Q: A methionine on one of the target's helices lies against both the framework and CDR3 of this nanobody. The target is a KTSC domain-containing protein from Brevundimonas, possibly just one domain of it.

Target: MPSSVIRGFSYDEPKRRLRITFVSGDVYDYLDVPPMIFDGLRVAQSKGGFFASHIRERFTFERVSIALP

Starting nanobody: QVQLQESGGGLVQAGGSLRLTCALSERTVRIDIMGWFRQPPGKEREFVASLSWTDGIAHYTDSVKGRFTISRDNAENTLYLQMNSLKTEDTAVYYCAALVRSRSDKNKLYEYWGQGTQVTVSS

What surrounds that methionine?

A: Target M36 forms a nonpolar patch with P34 and I37. The binder also reaches target S53, H54, R58 and R16. Numbering runs sequentially along each chain, with no antibody scheme. All structures and binding effects here are a prediction model's estimates, and none has been measured.

Q: The first design is D32->E in CDR1, where the binder's aspartate forms a salt bridge with target R58. What happens?

A: Predicted binding is improved, and the swap is kept. E32 preserves the bridge and adds a backbone hydrogen bond with R58, while binder R101 no longer sits close to that like charge. The longer acid probably meets the arginine at a more comfortable distance.

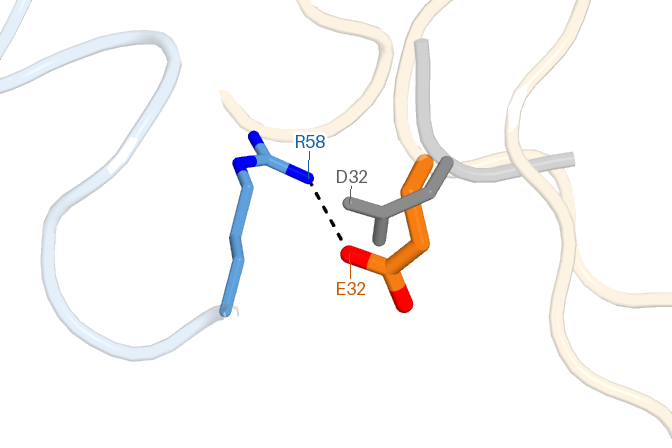
Binder D32->E is shown beside target R58, with the old side chain gray, the new one orange and the target blue. Dashes in these pictures mark polar contacts in a single prediction; the text goes by what most predictions agree on, which may be fewer bonds.

Q: What about S52->T/D105->N? In CDR2, S52 touches target S53 and hydrogen-bonds to its backbone and to R58. In CDR3, D105 has no lasting contact.

A: The modelled interface improves, and both swaps carry forward. T52 rests against target S53 and H54 without serine's hydrogen bonds, and N105 stays free. R58 also loses its hydrogen bonds with binder T54 and the E32 backbone. Threonine's methyl may improve packing, but neither swap can be credited alone.

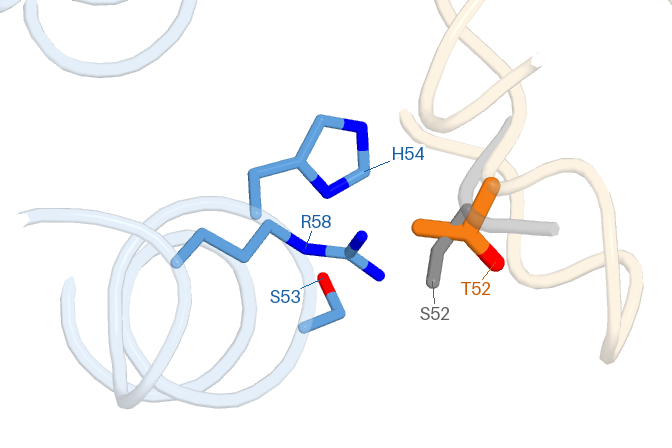
Binder S52->T is shown with target S53, H54 and R58.

Q: Binder I57, in CDR2, leans on target S53. How does I57->S fare?

A: It is far inferior by the score to the best design so far. No reliable binding arrangement emerges. Serine may be too small and polar to replace isoleucine's packing.

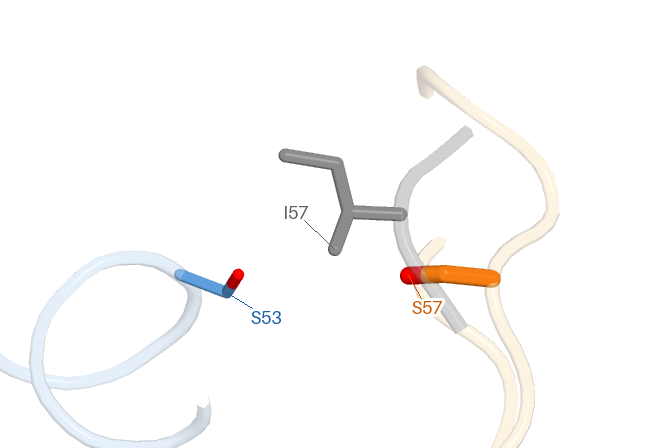
Binder I57->S is shown with target S53.

Q: And I57->M/R101->K? Besides that S53 contact, this involves CDR3's R101, which hydrogen-bonds to the backbone of target R58.

A: Predicted binding is greatly reduced, and the binder's placement is uncertain. Methionine lacks isoleucine's branching and lysine lacks arginine's broad hydrogen-bonding group, so either could be responsible.

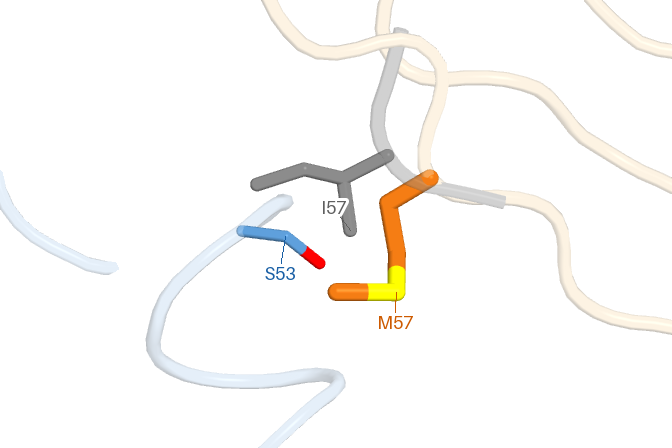
Binder I57->M is shown with target S53.

Q: E111, in CDR3, makes a salt bridge with target R16. What does E111->D do?

A: Predicted binding is essentially unchanged, so E111 stays. Aspartate keeps the bridge and touches target P34, while binder L99 trades target M36 for F59. Either acid apparently reaches R16.

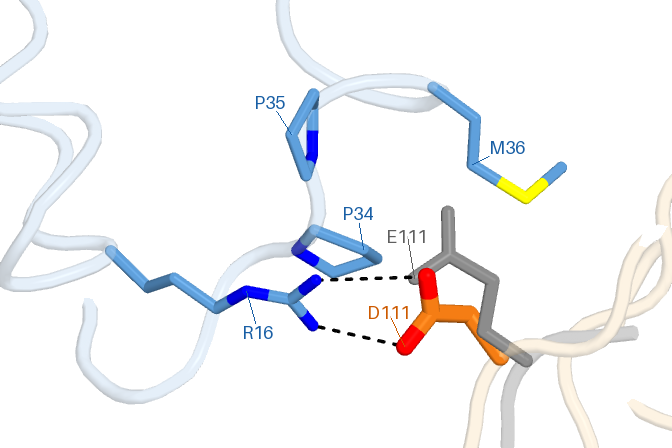
Binder E111->D is shown with target R16, P34, P35 and M36.

Q: CDR3's L99 sits on target P34, M36 and I37. What comes of L99->Y?

A: The modelled interface deteriorates sharply, with no dependable placement of the binder. Tyrosine's ring and hydroxyl probably suit this nonpolar patch poorly.

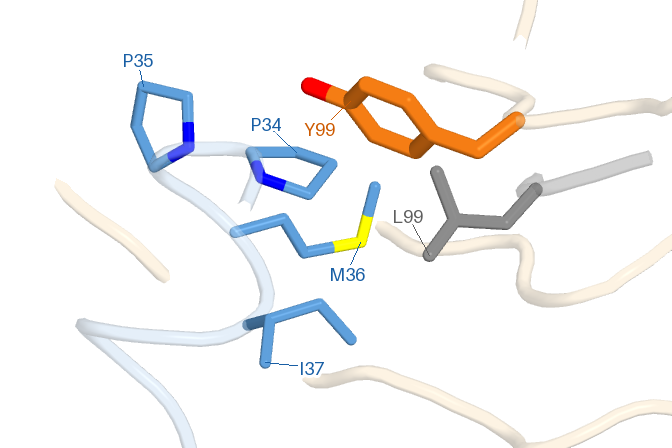
Binder L99->Y is shown with target P34, P35, M36 and I37.

Q: What about E111->L, at the binder's salt bridge to target R16?

A: This design is inferior by the score. Leucine contacts target M36, binder W113 loses its own M36 contact, and the bridge is gone. Since aspartate is tolerated, the negative charge seems to be what matters.

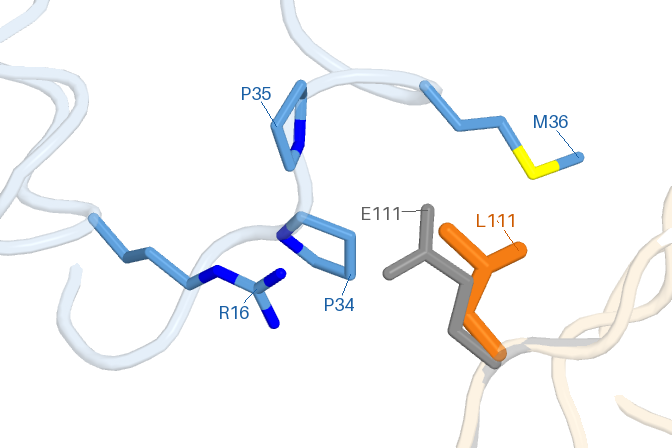
Binder E111->L is shown with target R16, P34, P35 and M36.

Q: How does L99->F do against target P34, M36 and I37, leucine's partners?

A: Predicted binding is reduced, though less than with tyrosine. Phenylalanine touches the same residues, and contacts appear elsewhere, including binder L109 with target P34. The contacts don't explain the decline, but a rigid ring may fit less well than leucine.

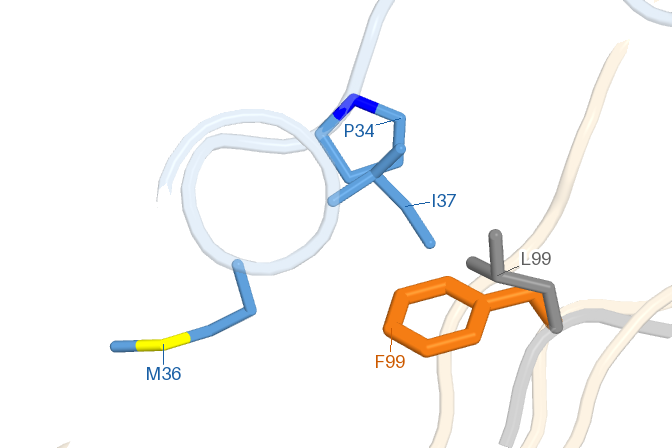
Binder L99->F is shown with target P34, M36 and I37.

Q: And L99->V, on that same patch?

A: The modelled interface deteriorates badly, leaving the binder's position in doubt. Valine is nonpolar too, but shorter and branched nearer the backbone. Together, the variants suggest that leucine's shape counts as well as its hydrophobicity.

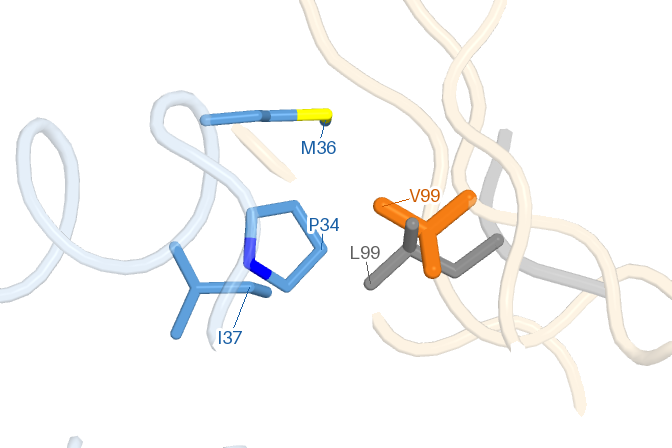
Binder L99->V is shown with target P34, M36 and I37.

Q: Binder H59, in CDR2, lies against target G49, F50 and H54 and hydrogen-bonds to S53. What happens with H59->N?

A: Predicted binding is much reduced. The binder shifts, and asparagine touches target V43 instead. Binder I33 leaves target R58, and binder S50 loses its hydrogen bond to target H54. An amide can hydrogen-bond, but probably cannot replace the ring's flat packing surface.

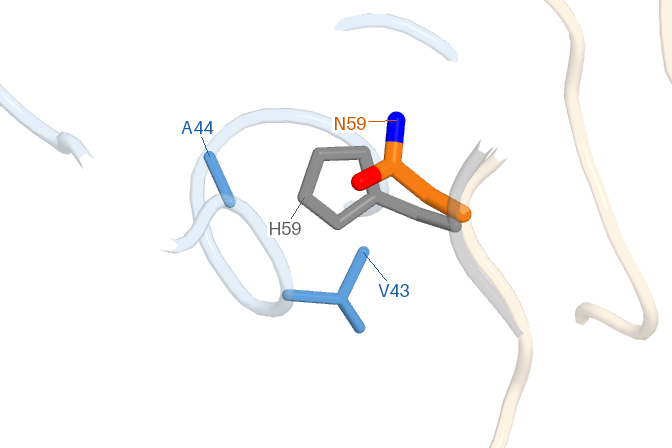
Binder H59->N is shown with target V43 and A44, with the old binder laid onto the new pose.

Q: What if H59->L replaces that ring and its bond to target S53?

A: The result is far inferior by the score. The binder again moves, putting leucine against target G40, V43, A44 and F50. Nonpolar contact alone seems insufficient, so histidine may suit this spot by being both flat and polar.

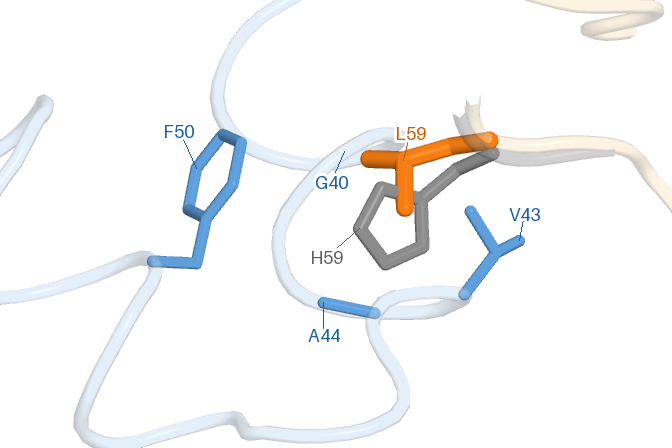
Binder H59->L is shown with target G40, V43, A44 and F50, with the old binder laid onto the new pose.

Q: Next is E32->P/I33->F/I57->V/L99->V. On the target, E32 pairs with R58, CDR1's I33 touches H54 and R58, I57 meets S53, and L99 covers the M36 patch. How does it fare?

A: The modelled interface deteriorates greatly. P32 touches R58 and makes a backbone hydrogen bond with H54, but cannot form a salt bridge. F33 contacts target M36, I37, F50 and H54, V57 only grazes S53, and V99 keeps leucine's partners. The lost bridge and L99->V, unfavorable alone, are plausible causes, though the effects can't be separated.

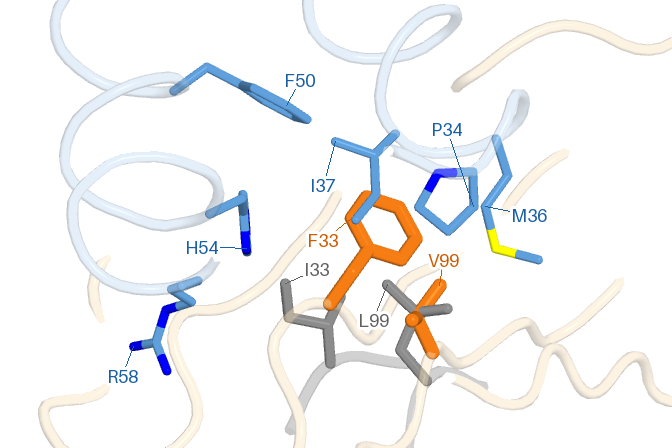
Binder I33->F/L99->V is shown with target P34, M36, I37, F50, H54 and R58.

Q: Binder R30, in CDR1, has no consistent target contact. What does R30->G do?

A: Predicted binding is improved, making this the best design so far. Glycine makes no contact either, though binder N107 now touches target T60. The cause is unclear and presumably indirect, perhaps loop flexibility or the removal of a positive charge.

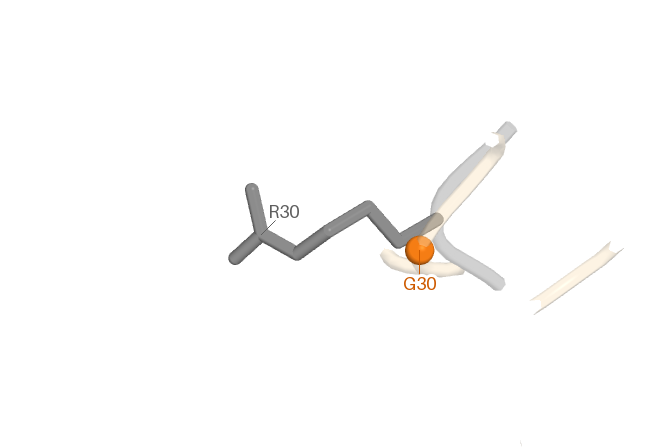
Binder R30->G is shown, with no target residue close enough to draw.

Q: What about V29->D/I57->V/V100->R/Y110->N? I57 rests on target S53, while V29 in CDR1 and V100 and Y110 in CDR3 have no stable partners.

A: It is superior by the score, and all these swaps are kept. V57 still meets S53, and the other new residues remain free. Binder K108 gains target D32, E111 gains P34 and a hydrogen bond to the M36 backbone, and N107 leaves T60. CDR3 may sit better, but no single swap earns the credit.

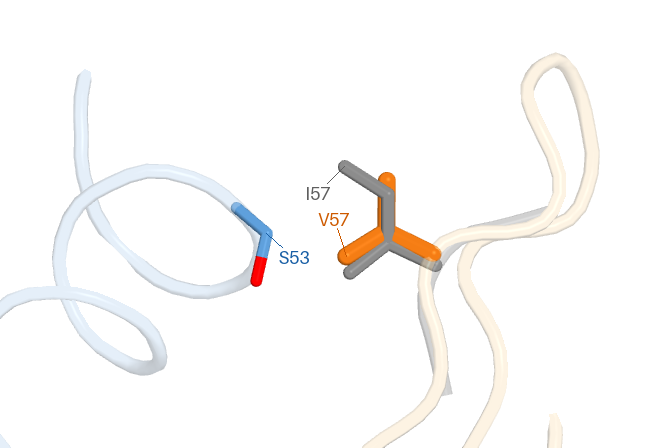
Binder I57->V is shown with target S53.

Q: And T54->S/S104->R? Neither binder residue, in CDR2 and CDR3 respectively, currently keeps a target contact.

A: Predicted binding is about unchanged, and the swaps are dropped. Neither new residue finds a partner, which probably explains the small effect, although binder T52 and H59 lose touch with target H54.

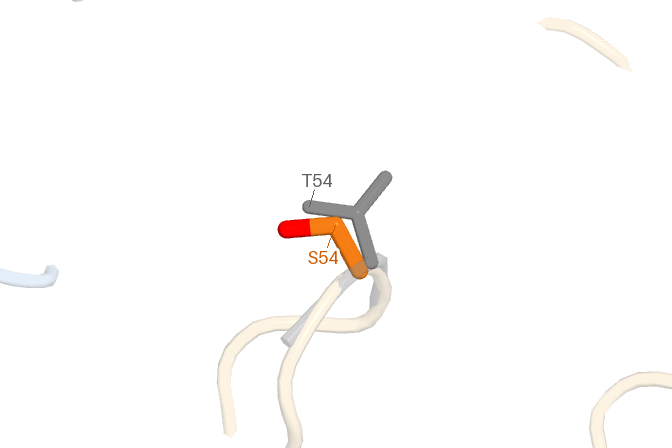
Binder T54->S is shown, with no target residue close enough to draw.

Q: Binder I33 lies against target H54 and R58. What comes of I33->H?

A: The modelled interface improves, and the swap is kept. The binder shifts, with H33 against target I37 and H54. Binder F37 gains target P35, binder H59 gains V43, and binder S50 trades its H54 hydrogen bond for contact with M36, while T52 leaves S53. A polar ring may suit the border between nonpolar I37 and polar H54, though the shift complicates that reading.

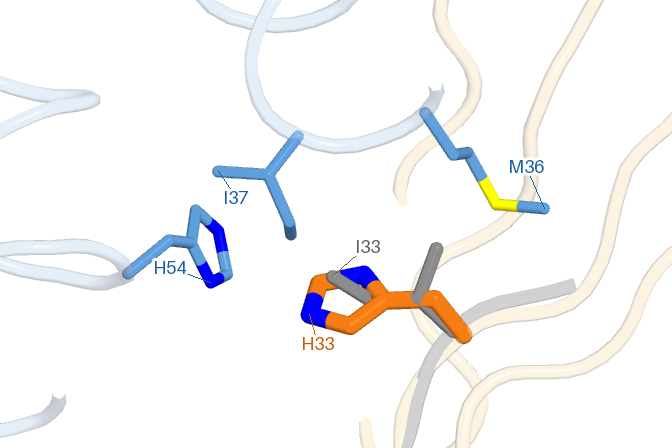
Binder I33->H is shown with target M36, I37 and H54, with the old binder laid onto the new pose.

Q: Which design is best overall?

A: That one, which carries V29->D/R30->G/D32->E/I33->H/S52->T/I57->V/V100->R/D105->N/Y110->N. It is far superior to the start by the score, and its interface is predicted with confidence.

Final nanobody: QVQLQESGGGLVQAGGSLRLTCALSERTDGIEHMGWFRQPPGKEREFVASLTWTDGVAHYTDSVKGRFTISRDNAENTLYLQMNSLKTEDTAVYYCAALRRSRSNKNKLNEYWGQGTQVTVSS

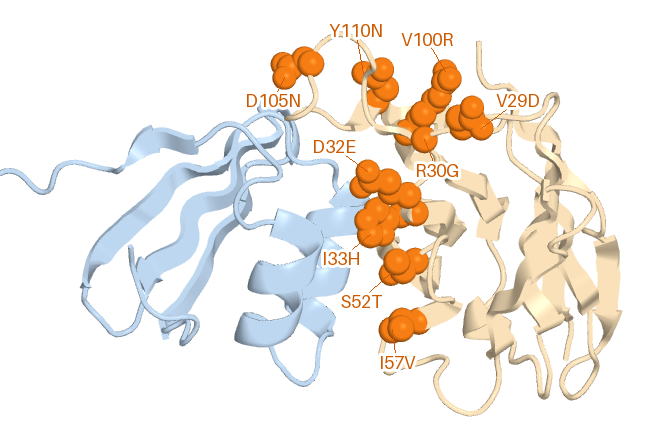
The whole final complex is shown with the target pale blue, the binder pale orange and side chains that differ from the start as orange spheres.

Q: What does this target want from a binder?

A: The predictions favor nonpolar cover for target P34, M36 and I37, centered on binder L99 and flanked by F37 and L109. They favor acids facing the target's arginines: glutamate at binder 32 for R58, and glutamate or aspartate at 111 for R16. Histidines suit binder 33, against target I37 and H54, and binder 59, finally against target V43, A44 and F50. The best design also has T52 on target H54, R101 hydrogen-bonded to the R58 backbone, and framework R45 paired with target E13.

The predictions disfavor aromatics or valine at binder 99, asparagine or leucine at 59, losing the acid at 111, and serine at 57, where isoleucine or valine seems acceptable. Extra contacts alone do not ensure better predicted binding, and a position without any, such as binder 30, can still matter.